# Side-chain preferences at a nanobody interface with a bacterial nucleotidyl transferase domain

The target is a bacterial polymerase nucleotidyl transferase domain-containing protein.

Target sequence: MAPSVKNKESILNALAEKKQELRRYGVKEIGLFGSYARGDSHRDSDVDLLVDIEKEHKTLRNFLALNYYLEDLLGTKVDLITKQSLSPYIGPHILDTVAYASLGN

Starting nanobody (both chains are numbered sequentially): QVQLQESGGGLVQPGGSLRLSCAASGSTSAIQFIGWYRQVPGKERELVATINRFNEPFFADSARGRFTISRGNAKNTVYLQMNNLKPEDTAVYYCWSRVYDRPPYETWGQGTQVTVSS

This is the structural model for those sequences.
């Protein structure tokens, strides 16, 4: 079973613990937004993640593989969006609330 | 479970356009990705385009700049607009989706033929 309690801290810690794997997908930066970042999540809430992926790794197949990996890691549905694709409709809200995992370096 | 139904294929001349539609039904709230693969006989299916629930599109290099992908207002229909079609775009186009359920799964439509020929 994935971590028994899902909250902002446990999610960010799980991501930080897997920094080498995330680097293999080309992840430079990853952060949590949405209900978990705001602290108003519930059992059915998706984990919403903002990711900055190296240009060389920003491919269709790699993005899907990364999403699958994160779902396996966190044991729940993960909705992943890239920083480069933030729209004027959702971008400001995401940037206001995002909490980045500490990946070091 | 999610079921997908395509429409919009056909015969078109080079330089022409087609719009494919994919209607999703069932547990559509569990859809993570929905989009399009294509297959030329004798070759593996090739992912062409997909859209996530944030409406962020991703395209294969062969489609970039010529194709667009969008959702309808109800978010249960996805459109692939194909412009400036070339003979090499001739294939069977399949709507595809990855669905997060327990366990996660992929589901496919029946396919629709697109033929680009003079």
């Amino acid at each position: 079973m994935a971590p028994s309690v899902k909250n902002k801290e446990s999610i960010l810690n799980a991501l930080a613990e897997k920094k080498q794997e995330l680097r293999r997908y080309g992840v430079k930066e990853i952060g949590l937004f949405g209900s978990y970042a705001r602290g108003d999540s519930h059992r059915d809430s998706d984990v919403d993640l903002l990711v900055d992926i190296e240009k060389e790794h920003k491919t269709l197949r790699n993005f899907l593989a990364l999403n699958y990996y994160l779902e396996d890691l966190l044991g729940t549905k993960v909705d992943l969006i890239t920083k480069q694709s933030l729209s004027p409709y959702i971008g400001p809200h995401i940037l206001d609330t995002v909490a980045y995992a500490s990946l070091g370096n | 479970q999610v079921q997908l139904q395509e429409s919009g294929g056909g015969l078109v001349q080079p330089g022409g356009s087609l719009r494919l539609s994919c209607a999703a039904s069932g547990s559509t709230s569990a859809i993570q990705f929905i989009g399009w693969y294509r297959q030329v006989p004798g070759k593996e299916r090739e992912l062409v385009a997909t859209i996530n629930r944030f409406n962020e599109p991703f395209f294969a290099d062969s489609a970039r700049g010529r194709f667009t992908i969008s959702r309808g207002n109800a978010k249960n229909t996805v459109y692939l607009q194909m412009n400036n079609l070339k003979p090499e775009d001739t294939a069977v186009y399949y709507c595809w989706s990855r669905v997060y359920d327990r366990p996660p799964y992929e589901t496919w439509g029946q396919g629709t033929q697109v033929t680009v020929s003079s």

All structures and binding effects described here are inferred by computation rather than observed in experiments.

## CDR2 and the surface beneath it

The first mutant changes Glu56 to Thr in the binder's CDR2. The glutamate lies against target Ile81 and Ser85 and hydrogen-bonds to Thr82 and Ser85. Given this mutation, the model expects diminished binding, and the starting design remains the reference. The mutant has no reliable pose, but threonine is plausibly too short to reach the same partners.

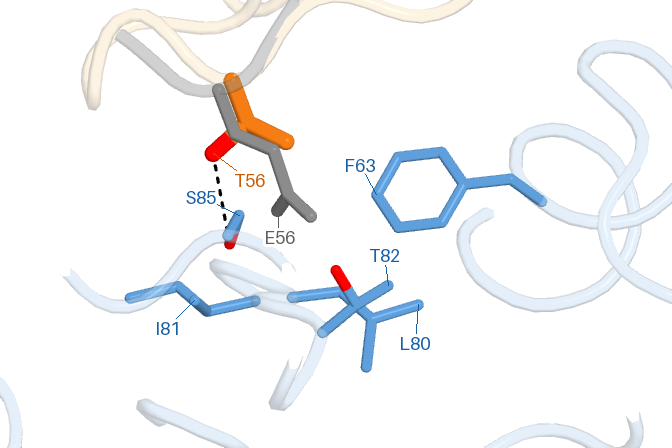
Glu56 to Thr near target Ile81, Thr82 and Ser85, with the old side chain gray, the new one orange and target residues blue. Only one of the repeated predictions is pictured each time, with dashes for its possible hydrogen bonds; only those that persist from model to model count as bonds in the text.

The next mutation is Phe58 to Trp, at a CDR2 residue resting on target Leu60 and Phe63. This variant is predicted to bind far better and becomes the reference. Tryptophan keeps both contacts and adds target Lys58, Thr59 and Thr82, so its larger ring probably covers the patch more fully. Elsewhere, binder Phe33 gains contact with target Tyr68, while binder Tyr100 loses a hydrogen bond to the backbone of target Thr76.

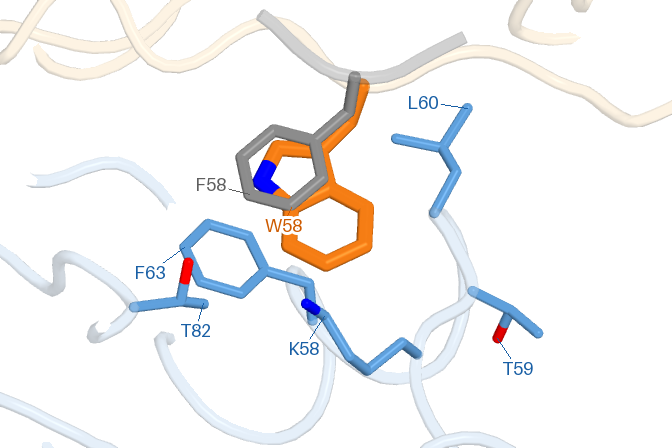
Phe58 to Trp among target Lys58, Thr59, Leu60, Phe63 and Thr82.

A double mutant combines Ser29 to Asn in CDR1 with Glu56 to Phe. Ser29 only grazes target Lys77, whereas Glu56 engages target Ile81, Thr82 and Ser85. Evaluated together, the mutations severely hurt predicted binding and are discarded. No dependable pose emerges. Phenylalanine cannot make the glutamate's side-chain hydrogen bonds, but the effects of the two mutations cannot be separated.

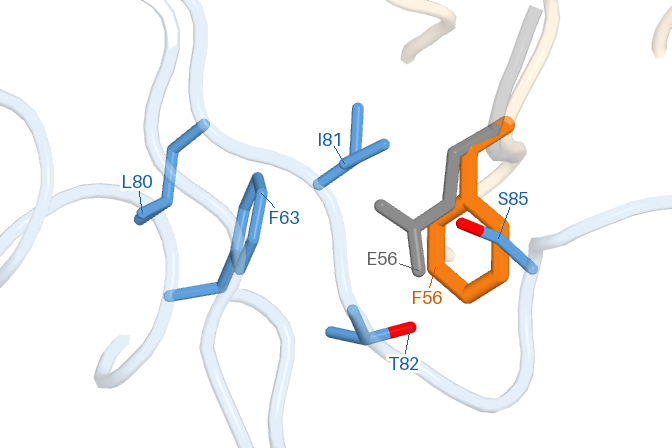
Glu56 to Phe beside target Phe63, Ile81, Thr82 and Ser85.

## CDR3 and neighbouring CDR1

Tyr100 to Leu alters a CDR3 residue that lies across target Glu71, Thr76 and Lys77. Relative to the reference, the modelled interaction is much weaker, so tyrosine stays. The pose shifts, bringing leucine against target Asp79. Binder Gln32 loses its hydrogen bonds to target Glu71 and Val78, and new ones, from Gln32 to target Asn67 and from binder Asn52 to target Ser85, apparently do not compensate. The broad tyrosine ring may help fix the binder's orientation.

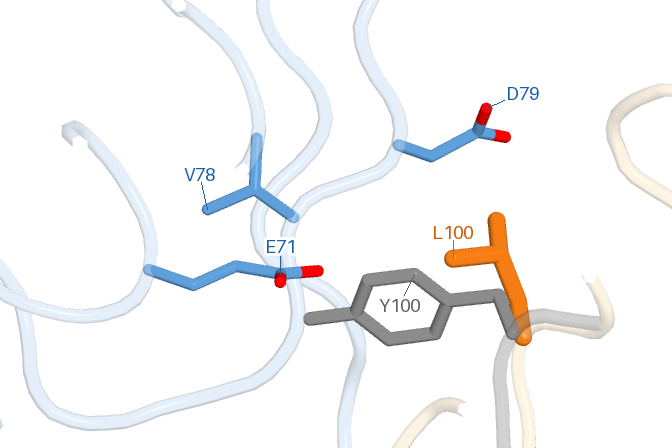
Tyr100 to Leu near target Glu71, Val78 and Asp79, with the old binder laid onto the new pose.

Ile31 to Phe in CDR1 is paired with Pro103 to Arg in CDR3. Ile31 brushes target Lys77, and Pro103 has no consistent target contact. With both mutations, the model expects improved binding, and this mutant becomes the reference. The Phe31 backbone hydrogen-bonds to target Lys77, while Arg103 still finds no steady partner. A change in loop conformation could be responsible, but neither mutation can be credited individually.

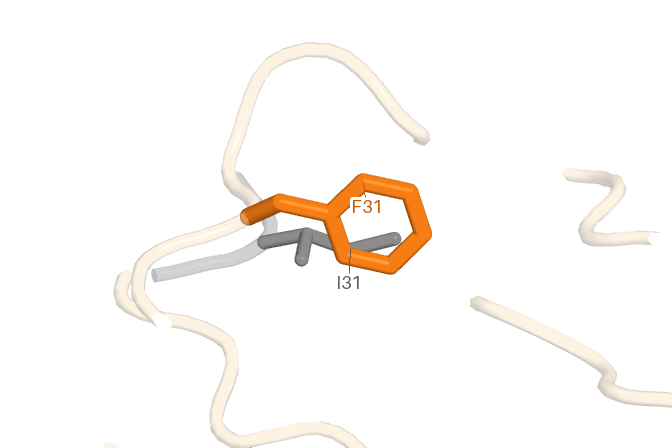
Ile31 to Phe, with no target residue close enough to be drawn.

Arg98 to Val replaces a CDR3 side chain that rests on target Tyr68 and forms a salt bridge with target Glu71. The variant is dropped, with far poorer predicted binding. Its placement is uncertain, but valine has neither the charge to pair with a glutamate nor arginine's reach along an aromatic ring.

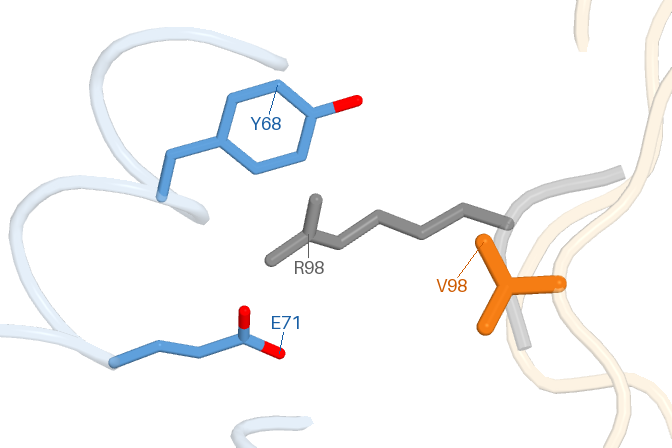
Arg98 to Val near target Tyr68 and Glu71, with the variant laid onto the earlier design's pose.

## CDR2 and the margins of the interface

Glu56 to Arg returns to the binder residue that hydrogen-bonds to target Thr82 and Ser85. The mutation greatly harms computed binding and is not retained. The model cannot place this mutant with confidence. Arginine is long and polar, but it donates hydrogen bonds where glutamate accepts them. Together with the threonine result, this suggests that the site needs an acceptor of the right length.

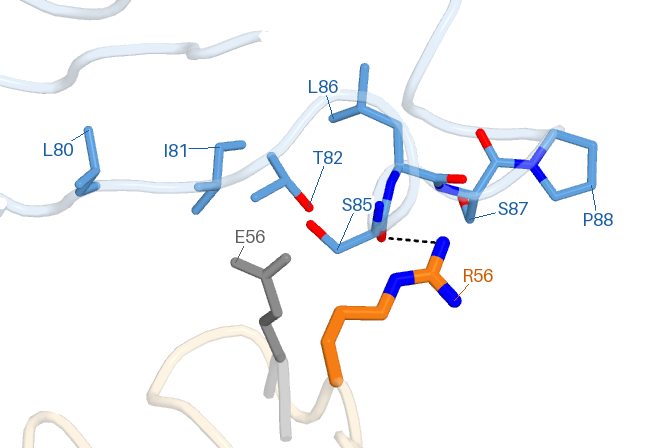
Glu56 to Arg beside target Ile81, Thr82 and Ser85 through Pro88.

Phe59 to Gly removes a CDR2 side chain from a position that only skims target Leu60. The predicted interaction is weaker than that of the reference, which is kept. Glycine makes the same marginal contact, and binder Thr50 now packs against Leu60. These contacts do not explain the loss, which may reflect poorer support for the loop carrying Trp58.

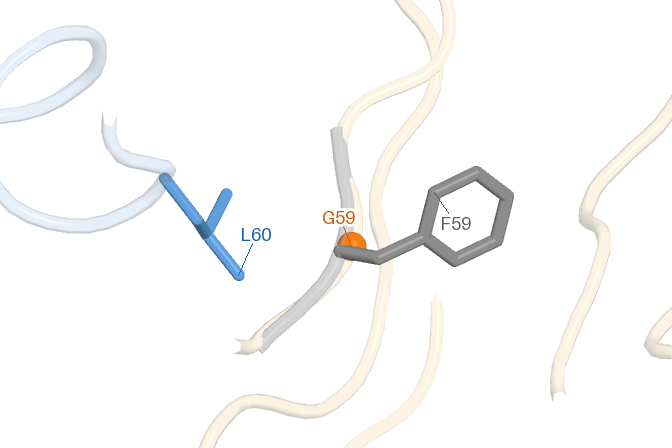
Phe59 to Gly near target Leu60.

Ala30 to Pro affects a CDR1 residue in light contact with target Lys77. Here the model expects essentially unaltered binding, and the reference stands. Proline keeps the light contact, although binder Phe31 loses its hydrogen bond to Lys77 and binder Arg53 its salt bridge to target Asp46. Those interactions may be dispensable.

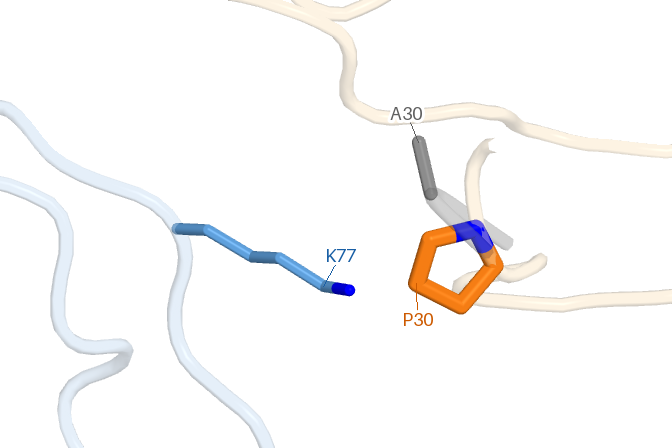
Ala30 to Pro near target Lys77.

Phe54 to Gly takes away a CDR2 ring packed against the target's Phe33, Asp79, Leu80 and Ile81. This variant is predicted to bind far worse and is set aside. Glycine scarcely reaches Ile81, and binder Glu56 loses both its packing on Ile81 and its hydrogen bond to target Ser85. The ring probably buries hydrophobic surface while also holding its neighbour in position.

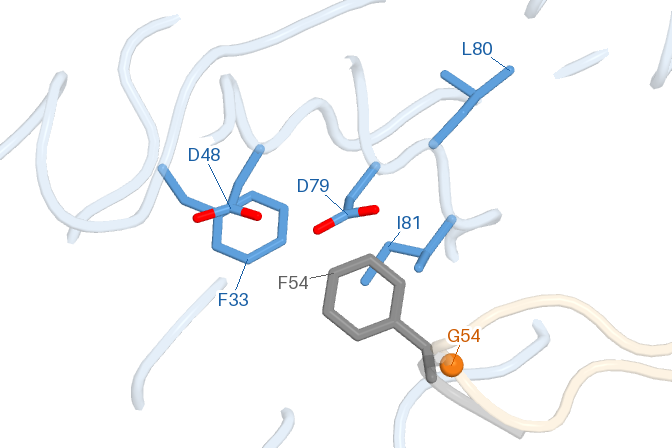
Phe54 to Gly among target Phe33, Asp79, Leu80 and Ile81.

## The target's helical face

Phe33 to Tyr adds a hydroxyl to the binder's CDR1 ring that sits on target Phe63, Leu64 and Asn67. On evaluation, it neither helps nor hurts predicted binding appreciably, and it is not carried forward. Tyrosine preserves the packing and adds a hydrogen bond to Asn67. That bond may only repay the cost of removing water from the polar groups.

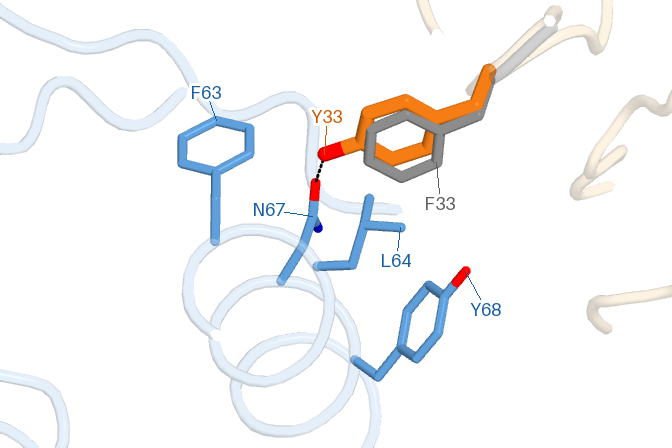
Phe33 to Tyr against target Phe63, Leu64, Asn67 and Tyr68.

Phe33 to Tyr is next combined with Trp58 to His. Binder Phe33 occupies the helical patch just described, and Trp58 spans target Lys58, Thr59, Leu60, Phe63 and Thr82. Relative to the reference, the pair weakens the modelled interaction and is rejected. Tyr33 behaves as before, but histidine reaches only Leu60 and Phe63. Since the tyrosine alone is about neutral, the smaller, more polar ring at position 58 is the likely cause.

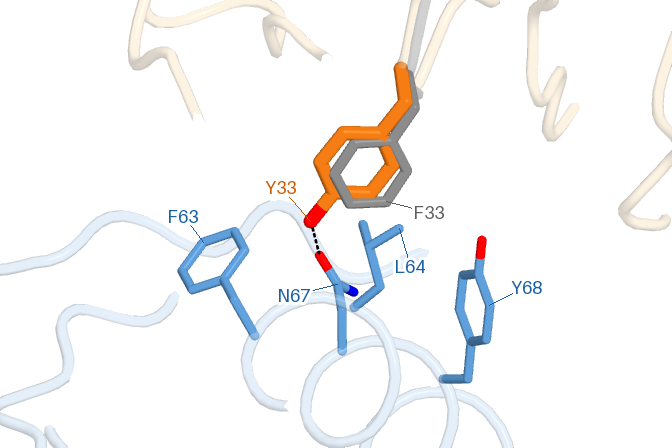
Phe33 to Tyr in the double mutant, beside target Phe63, Leu64, Asn67 and Tyr68.

Phe59 to Asn puts a polar side chain at the binder position that skims target Leu60. Given this mutation, the model expects reduced binding, so phenylalanine remains. The faint contact is unchanged and offers no explanation. As both glycine and asparagine fall short, the ring may contribute through the nanobody's own structure.

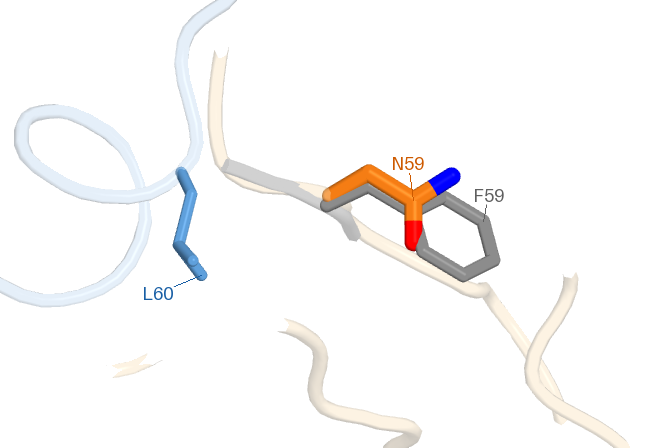
Phe59 to Asn near target Leu60.

## The charged patches

Tyr100 to Asp introduces a charge where the binder's ring meets target Glu71, Thr76 and Lys77. The variant is discarded, its predicted binding being much worse. Aspartate contacts Lys77 and hydrogen-bonds to it through its own backbone, while binder Phe31 loses its bond to that lysine. The new carboxylate also lies close to target Asp46 and Asp79. Repulsion probably compounds the loss of the ring, which leucine also fails to replace.

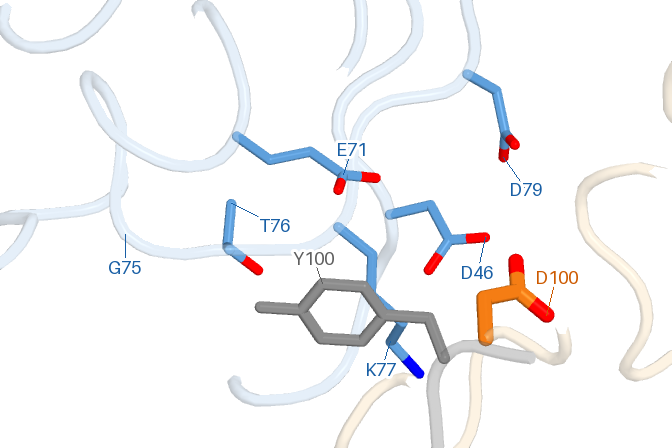
Tyr100 to Asp among target Asp46, Glu71, Thr76, Lys77 and Asp79.

Arg98 to Asp reverses the charge of the binder residue paired with target Glu71 and packed on target Tyr68. Computed binding suffers heavily, and arginine is retained. There is no trustworthy pose to inspect. Aspartate would be expected to repel Glu71, but neutral valine also fares badly, so losing arginine's interactions may be sufficient explanation.

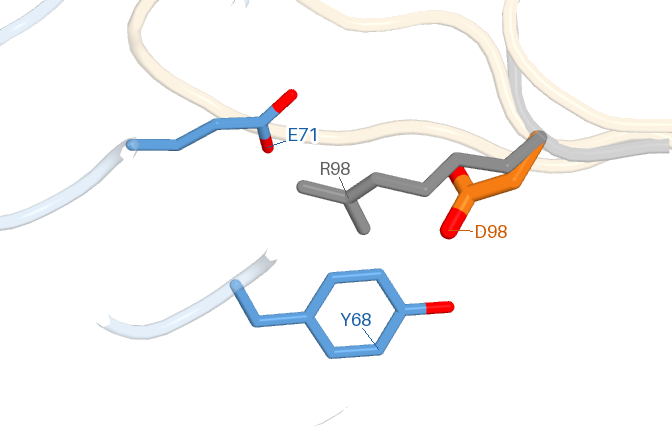
Arg98 to Asp near target Tyr68 and Glu71, with the variant laid onto the earlier design's pose.

Phe33 to Leu is combined with Arg53 to Tyr in CDR2. Binder Phe33 rests on target Phe63, Leu64 and Asn67, and Arg53 forms salt bridges with target Asp46, Asp48 and Asp79. The predicted interaction is far weaker than that of the reference, and neither mutation is kept. The pose is unresolved. Leucine offers less packing surface and tyrosine cannot balance the acidic cluster, so either or both could be responsible.

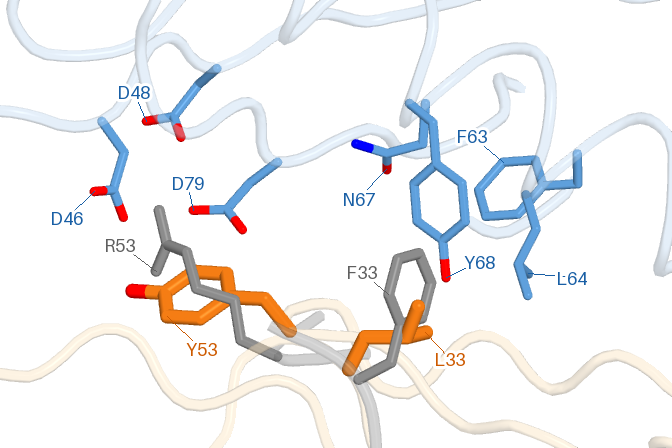
Arg53 to Tyr and Phe33 to Leu near target Asp46, Asp48, Phe63, Leu64, Asn67 and Asp79, with the variant laid onto the earlier design's pose.

## The interface as a whole

The best design carries Phe58 to Trp, Ile31 to Phe and Pro103 to Arg. It is predicted to bind far better than the starting nanobody, with moderate confidence in the modelled interface.

Final sequence: QVQLQESGGGLVQPGGSLRLSCAASGSTSAFQFIGWYRQVPGKERELVATINRFNEPWFADSARGRFTISRGNAKNTVYLQMNNLKPEDTAVYYCWSRVYDRRPYETWGQGTQVTVSS

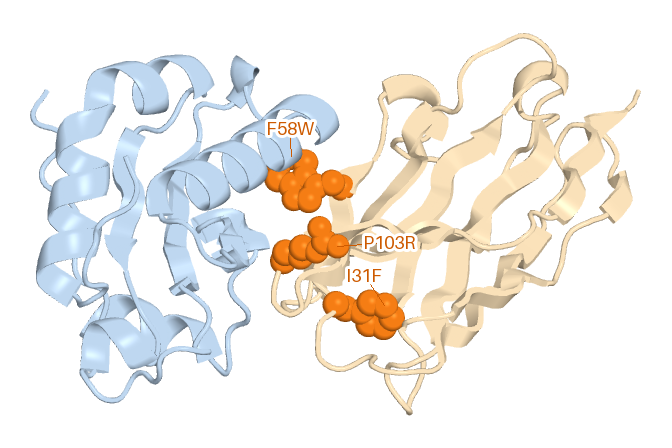
The whole final complex, with the target pale blue, the binder pale orange and side chains that differ from the start as orange spheres.

The predictions favor broad aromatic side chains on the binder: tryptophan at 58 over target Leu60 and Phe63, phenylalanine at 54 against target Phe33 and Ile81, and tyrosine at 100 across target Glu71, Thr76 and Lys77. Binder position 33 accepts phenylalanine or tyrosine against the target's helix.

Among the binder's polar residues, the predictions favor Glu56 as an acceptor for target Thr82 and Ser85, and Arg98 opposite target Tyr68 and Glu71. Arg53 suits the target's aspartate cluster, although it is never varied alone. Binder Gln32 and Asn52 bond to the backbone of the target's strand, but alternatives are untested. Phe31 and Arg103 are supported only as a pair, and Phe59 is preferred despite its slight contact.

The model argues against shrinking the binder's rings at 54, 58, 59 and 100, shortening or reversing the charged side chains at 56 and 98, and placing negative charge near the target's acidic residues.